Minibinder design against a flavodoxin-like domain protein

The target is a flavodoxin-like domain-containing protein from unclassified Candidatus Omnitrophota, or possibly one domain of it. The site combines a largely hydrophobic helical surface with neighbouring loops.

Target sequence: MKTAIIYYSYTGNTHHVTQVIDNILKEMGDEVVIVRIRPLKEATNFLIQCKEAFFDSKPALYRTLLDLKDFDRIFLGSPVWAFKPAPAVNTYLDNCGSLEGKTAVCFVTYGSGAGKEKALEIMEKVLQTKGARVIAKVSFQQGEDAANIKRKLSGILSK

Starting 83-residue minibinder: SKFERSLRNFARALRRLEEALKSGASYEELEEALKEAFEALKEVFKEMEKEGIEEDDEEFQELAKRLPALMARVSEAAEKRNQ

The predicted pose of the binder on its target:
Amino acid sequence: MKTAIIYYSYTGNTHHVTQVIDNILKEMGDEVVIVRIRPLKEATNFLIQCKEAFFDSKPALYRTLLDLKDFDRIFLGSPVWAFKPAPAVNTYLDNCGSLEGKTAVCFVTYGSGAGKEKALEIMEKVLQTKGARVIAKVSFQQGEDAANIKRKLSGILSK
Amino acid sequence: SKFERSLRNFARALRRLEEALKSGASYEELEEALKEAFEALKEVFKEMEKEGIEEDDEEFQELAKRLPALMARVSEAAEKRNQ
Repeated sequence: MKTAIIYYSYTGNTHHVTQVIDNILKEMGDEVVIVRIRPLKEATNFLIQCKEAFFDSKPALYRTLLDLKDFDRIFLGSPVWAFKPAPAVNTYLDNCGSLEGKTAVCFVTYGSGAGKEKALEIMEKVLQTKGARVIAKVSFQQGEDAANIKRKLSGILSK
Repeated sequence: SKFERSLRNFARALRRLEEALKSGASYEELEEALKEAFEALKEVFKEMEKEGIEEDDEEFQELAKRLPALMARVSEAAEKRNQ
């Protein structure tokens, strides 16, 4: 199975989860491509992050892989910002085209846990609108270790 | 002004969140109080844009600094309940 792990990470927590997912999928025999979403201008302060999330900003991104035609499955990852996924994810989804015929997993990383379900719901809705079948929504606390991440994913990935 | 009212609403939401933390409110209550604080902050941003008020406004900045600190306390409370 060919899988893309598409993610935005600000302080490294979503990046850490991505690395664990990558290792698990490769152990299962998947071909994995990691797609890091990188905004040209980072929202480096809490208030900017809130404002961008509140108003569904679409910050410009550095060049990255947008053509997903050859993938069977995607993982979409984001931190939770003000009850929503980080806005850079919005830009990526606007530009990646159709996800028809693909399965998808949404994942978020959180601090307080407030808004994680809402953020996952938003990500799910956009992926469904683009034609993907969302097979799971999962969340990870900042600093969650690899063993816990693996345990949460084992039921989703089966086998 | 509408901006001044939005700031008062935000201050009130922050006080309610802090009171909920002090009283040992449930995680569901803390999440609702956080949601209300974020909604109040969104309204402040809307009024600032309408009035042309810059984000360096001193009263706004003093209130806004409290939200991340209160969020950290919610995270701590959630971790203690999961022990």

The binder's second and third helices cover target Phe46, Leu47, Cys50, Lys51, Phe54 and Phe55, and reach the target loops bearing Phe83 and Gly111 to Gly115. All structures and binding changes here are computed predictions, not measurements. Each variant is made from the best design so far, called the incumbent, which stays unless beaten.

The first variant combines Y27T and F45W in the second helix. Binder Tyr27 hydrogen-bonds to the backbone of target Ser112, Gly113 and Ala114, while binder Phe45 lies against target Leu47, Lys51, Phe54 and Phe55. The variant is predicted to bind far less strongly than the incumbent. No reliable bound arrangement emerges, and neither mutation can be singled out.

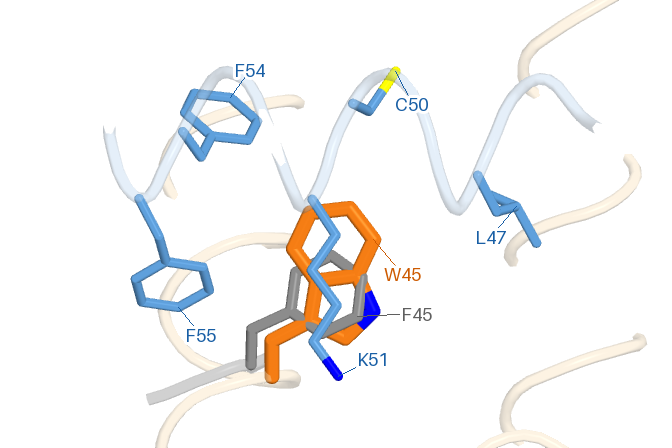
F45W beside target Leu47, Lys51, Phe54 and Phe55, with the old side chain gray, the new one orange and target residues blue. The close-ups each come from a single predicted structure, whose polar contacts are dashed; the description keeps to bonds found in a majority of the models.

A64V enlarges a third-helix alanine that touches target Leu47. The prediction is a much poorer binder than the incumbent. The valine only grazes target Phe46 and Leu47, so contacts do not explain the loss. Its branched side chain may suit the helix poorly.

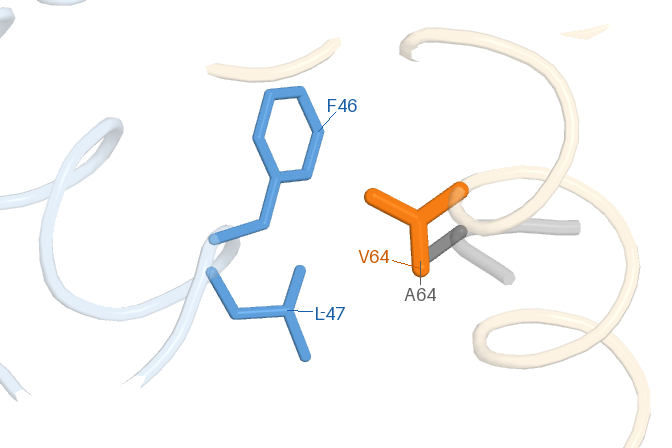
A64V beside target Phe46 and Leu47.

K42Y, K46L and P68K replace binder lysines lying against the target's Phe54/Phe55 patch and a proline touching target Phe46. The model estimates that they greatly diminish binding. The binder's placement is uncertain, leaving the cause open.

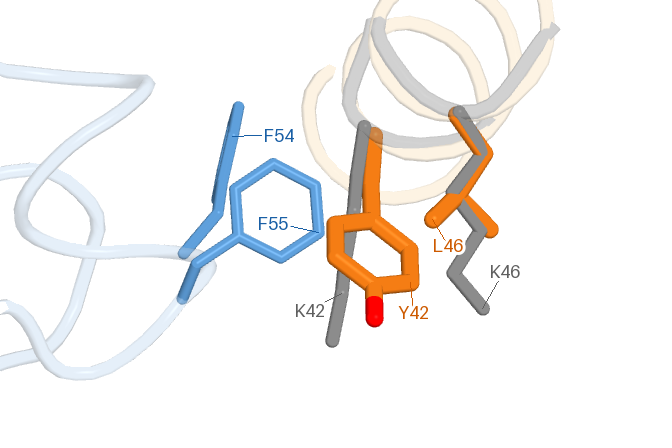
K42Y and K46L, overlaid on the incumbent's pose, near target Phe54 and Phe55.

Y27M alone replaces the tyrosine bonded to the target's Ser112 to Ala114 backbone. This variant is expected to bind far more weakly, and it cannot be placed reliably. Methionine lacks the hydroxyl, so this incumbent may depend on those hydrogen bonds to hold the loop.

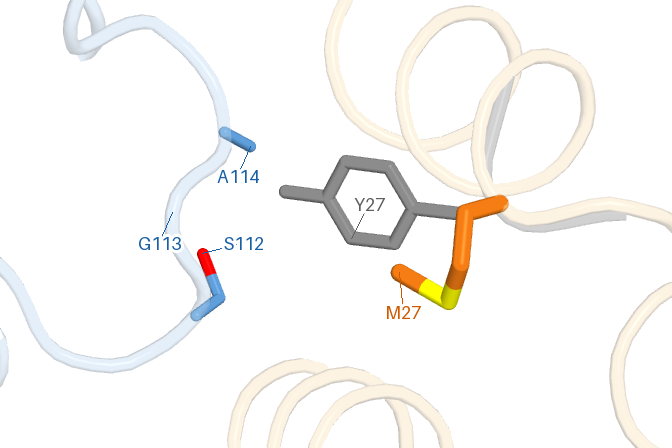
Y27M, overlaid on the incumbent's pose, near target Ser112, Gly113 and Ala114.

F45Y, F60L and E79Q change two binder phenylalanines that touch target Leu47 and a glutamate hydrogen-bonded to target Gln141. A much poorer binder is predicted. Binder Tyr45 keeps the ring's contacts and bonds to the backbone of target Leu47, a residue that binder Leu41 now also touches. However, binder Leu60 loses steady contact and Gln79 scarcely reaches its partner. These losses may outweigh the added bond.

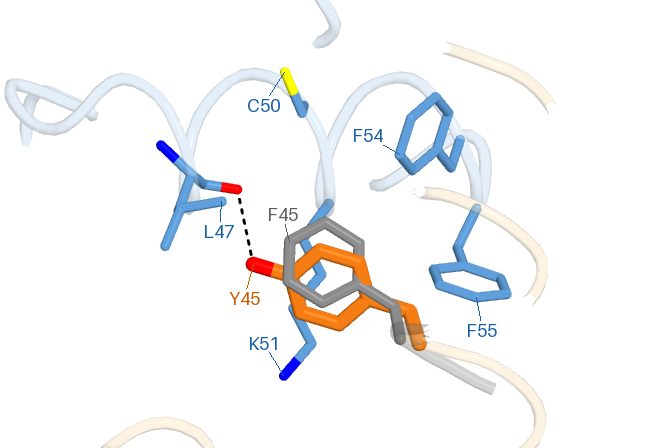
F45Y among target Leu47, Cys50, Lys51, Phe54 and Phe55.

F45D puts aspartate in place of the ring nestled among target Leu47, Lys51, Phe54 and Phe55. Estimated binding drops sharply, with no dependable pose. A short, charged side chain probably cannot cover this greasy surface, even with a lysine nearby.

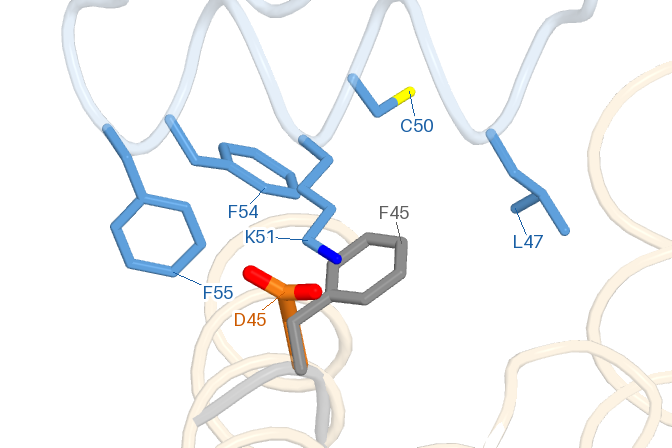
F45D, overlaid on the incumbent's pose, near target Leu47, Lys51, Phe54 and Phe55.

E31A, K35G and L41F all fall in the second helix. Binder Glu31 touches target Phe83 and Ala114 and bonds to the Gly115 backbone. Binder Lys35 also meets target Phe83, and binder Leu41 meets target Cys50 and Phe54. The variant is predicted to bind far less strongly. Its pose is unresolved, but lost loop contacts, a helix loosened by glycine or crowding by the new ring could each contribute.

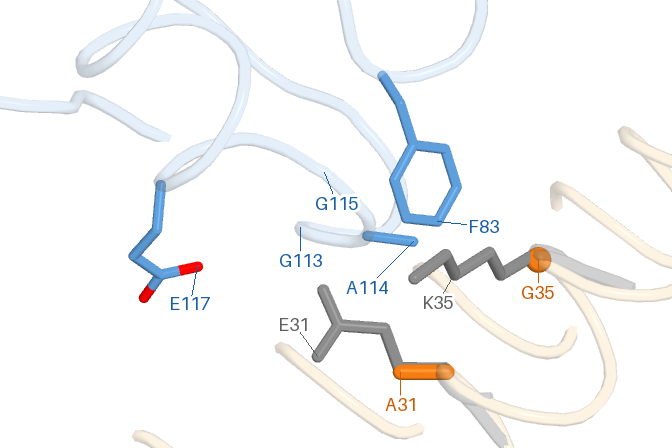
E31A and K35G, overlaid on the incumbent's pose, near target Phe83, Ala114 and Gly115.

K35R, F38L and E79D alter the lysine beside target Phe83, the ring spanning target Phe46, Cys50, Phe54, Ala82 and Phe83, and the glutamate bonded to target Gln141. The modelled result is a much poorer binder. Binder Arg35 and Asp79 keep their partners, but Leu38 reaches only target Phe83, and binder Tyr27 and Glu31 lose some loop contacts. Leucine is plausibly too small to bridge the target's helical surface and loop, though its effect is not isolated.

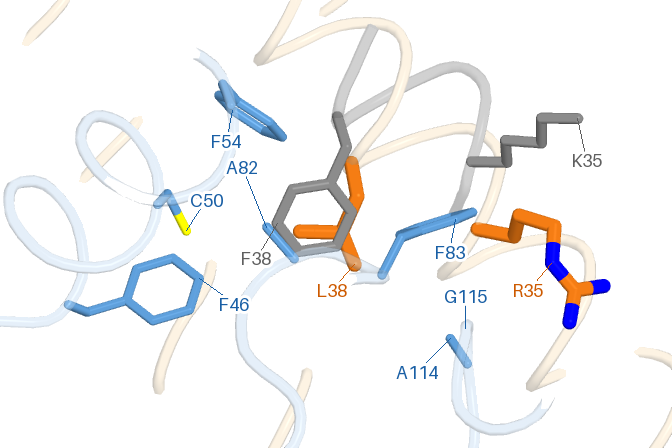
F38L and K35R near target Phe46, Cys50, Phe54, Ala82 and Phe83.

K35I, K42E and P68N change residues touching target Phe83, the Phe54/Phe55 pair and Phe46, respectively. Computed binding is greatly diminished, and no trustworthy complex forms. Glutamate may suit the aromatic faces less well than lysine does.

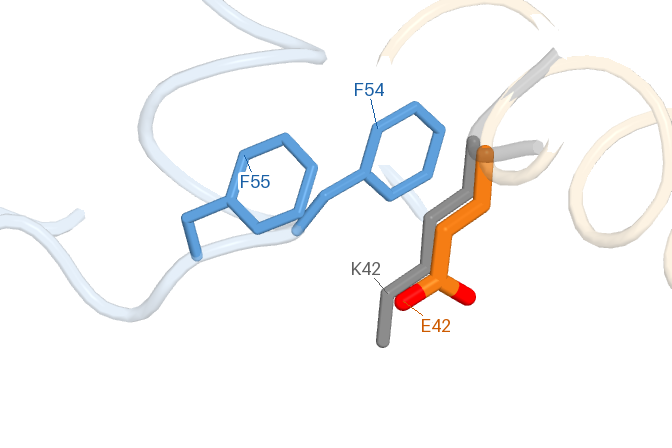
K42E, overlaid on the incumbent's pose, near target Phe54 and Phe55.

F38W and K46P replace the ring between target Phe54 and Phe83 and the lysine on target Phe55. The variant is expected to bind far more weakly. Its placement is doubtful; tryptophan may be too bulky, or proline may disrupt the second helix.

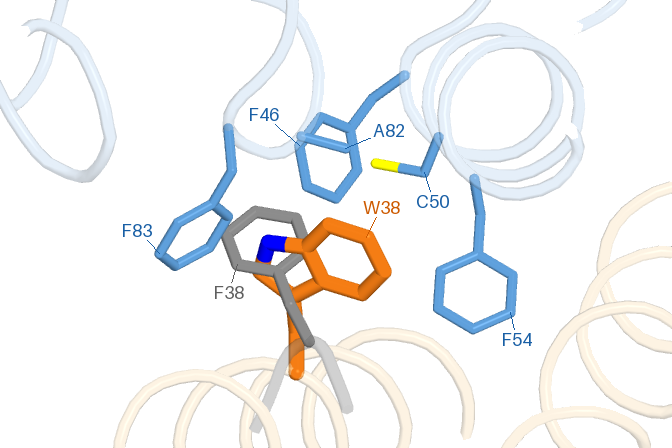
F38W among target Phe46, Cys50, Phe54, Ala82 and Phe83.

F60Q and L67F alter third-helix residues resting on target Leu47 and Phe46, respectively. The prediction is a much poorer binder with no settled pose. Losing hydrophobic cover over target Leu47 is one possible cause.

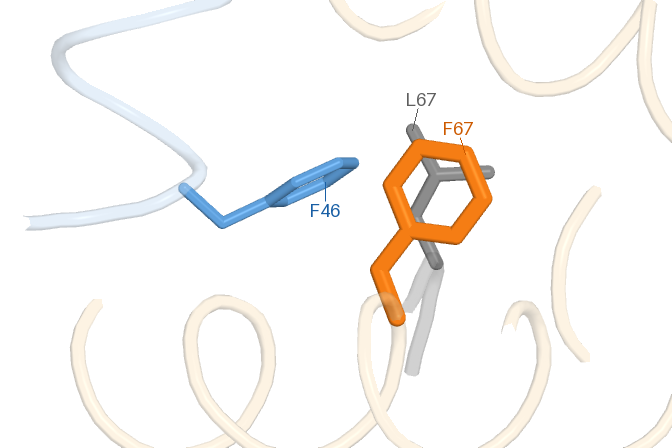
L67F beside target Phe46.

Y27W and E31H replace side chains that hydrogen-bond to the target backbone between Ser112 and Gly115. The model estimates a large loss of binding and cannot place the binder reliably. The new rings may fail to reproduce those bonds, with nothing to compensate.

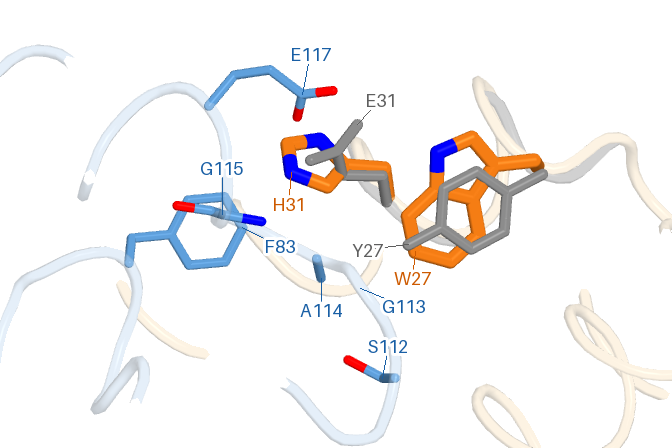
E31H and Y27W, overlaid on the incumbent's pose, near target Phe83 and Ser112 to Gly115.

K35Y replaces the lysine lying against target Phe83. The variant is predicted to bind more strongly and becomes the incumbent. Binder Tyr35 touches the same residue, and an aromatic ring probably offers it a broader, less flexible surface than lysine does.

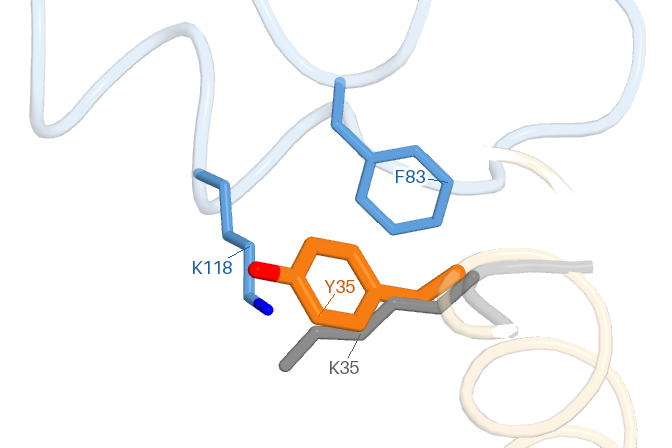
K35Y beside target Phe83 and Lys118.

A64G and P68Q change the alanine on target Leu47 and the proline on target Phe46. A better binder is predicted, and both mutations are carried forward with K35Y. Binder Gly64 only brushes the target, Gln68 keeps the proline's contact, and binder Leu41 gains target Leu47. Removing proline may regularize the third helix, or glycine may allow a closer approach, but the two effects cannot be separated.

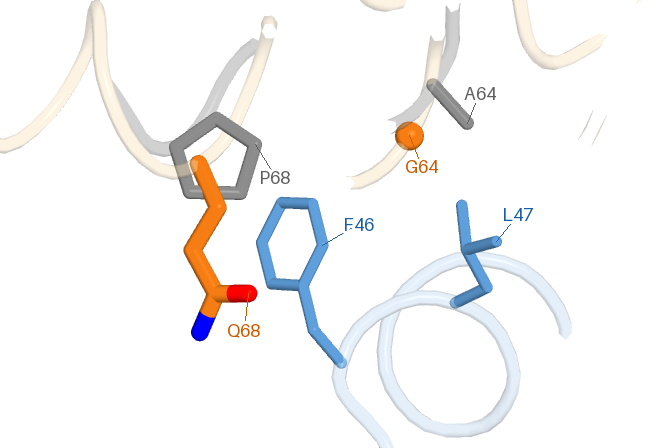
A64G and P68Q beside target Phe46 and Leu47.

L30F changes a second-helix leucine with no lasting target contact. Estimated binding is about unchanged, so the mutation is not kept. The new ring also stays off the target. Binder Ser75 gains packing against target Gly111, while binder Tyr27 loses bonds to target Ser112 and Ala114, and binder Phe38 leaves target Phe46. These shifts may cancel or simply matter little.

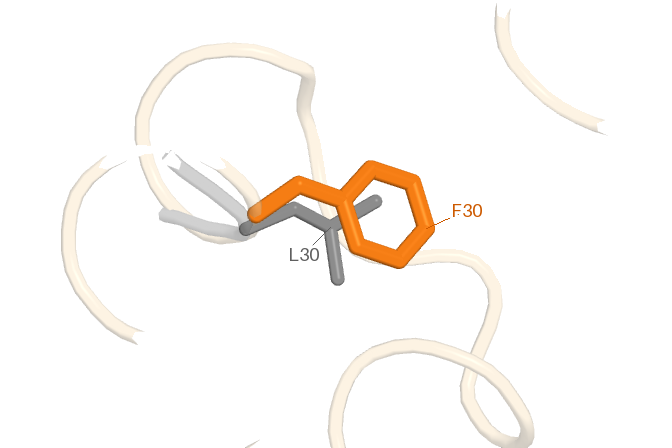
L30F, with no target residue near enough to draw.

F45Q replaces the ring against target Leu47, Lys51, Phe54 and Phe55 with a neutral amide. The variant is predicted to bind far less strongly and has no clear pose. Together with F45D, this suggests that the patch needs hydrophobic cover and that charge is not the only problem.

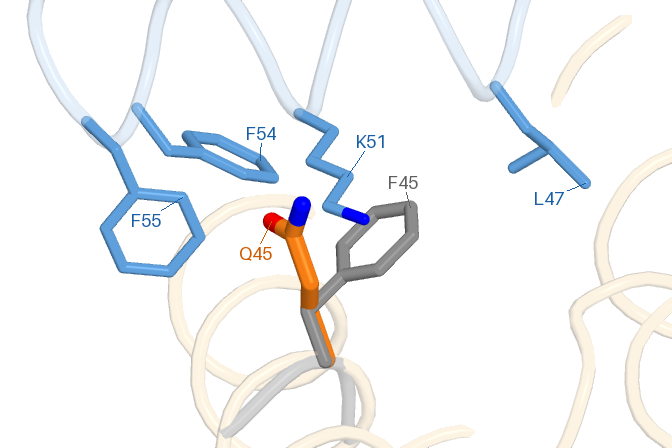
F45Q, overlaid on the incumbent's pose, near target Leu47, Lys51, Phe54 and Phe55.

N9R, Y27M and L67F change a first-helix asparagine outside the interface, the tyrosine on the target's Ser112 loop and the leucine on target Phe46. The prediction is a better binder, and all three are kept. Binder Arg9 makes no steady contact, Met27 just grazes target Ser112, and binder Phe67 rests on target Phe46, which binder Phe38 no longer touches. Binder Ser75 and Ala78 gain packing against target Gly111 and Ser112, and binder Glu79 bonds to target Gln142. This firmer third-helix hold may explain why Y27M, costly alone in the starting design, is tolerated here. No single mutation can take the credit.

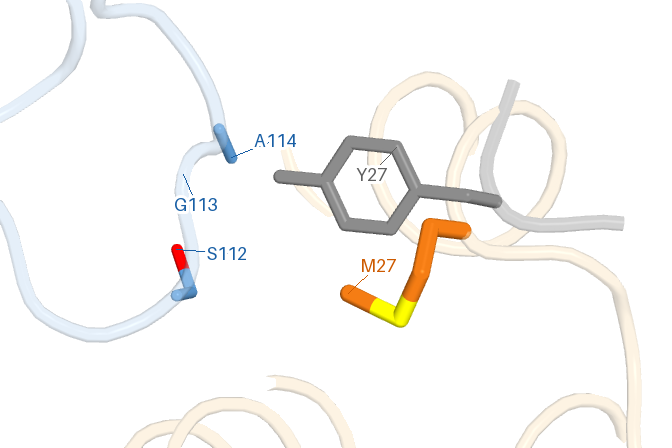
Y27M near target Ser112, Gly113 and Ala114.

The best design overall carries N9R, Y27M, K35Y, A64G, L67F and P68Q. It is predicted to bind far more strongly than the start, with a confidently modelled interface.

Final sequence: SKFERSLRRFARALRRLEEALKSGASMEELEEALYEAFEALKEVFKEMEKEGIEEDDEEFQELGKRFQALMARVSEAAEKRNQ

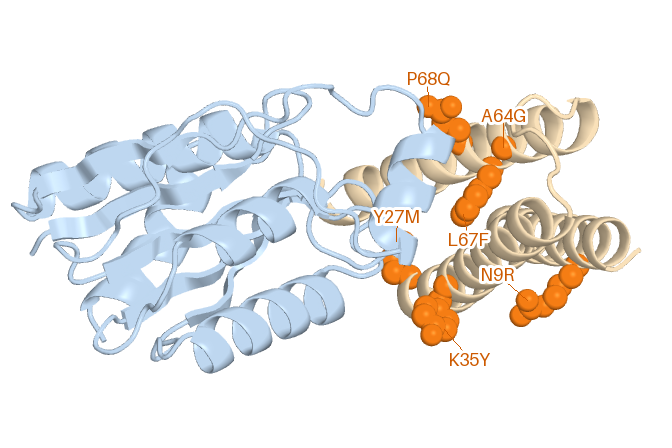
The final complex, with the target pale blue, the binder pale orange and side chains that differ from the start as orange spheres.

The predictions favor a binder that covers the target's exposed hydrophobic residues. Binder Phe38, Leu41, Phe45 and Phe60 form that core, edged by Lys42, Lys46 and a salt bridge from binder Glu55 to target Lys51. Tyrosine at binder position 35, facing target Phe83, is the only gain isolated to one mutation. Binder Gly64, Phe67 and Gln68 are favored in combination near target Phe46. Polar binder residues Glu31, Ser75, Glu79 and Asn82 hydrogen-bond to the target's glycine-rich loop and its Gln141/Gln142 pair.

The predictions argue against aspartate or glutamine at binder position 45, valine at 64, and removing Tyr27 without other support for the loop contact. They also caution against resizing binder Phe38, Phe45 or Phe60 or putting proline in the second helix, although that evidence comes mostly from combined mutations.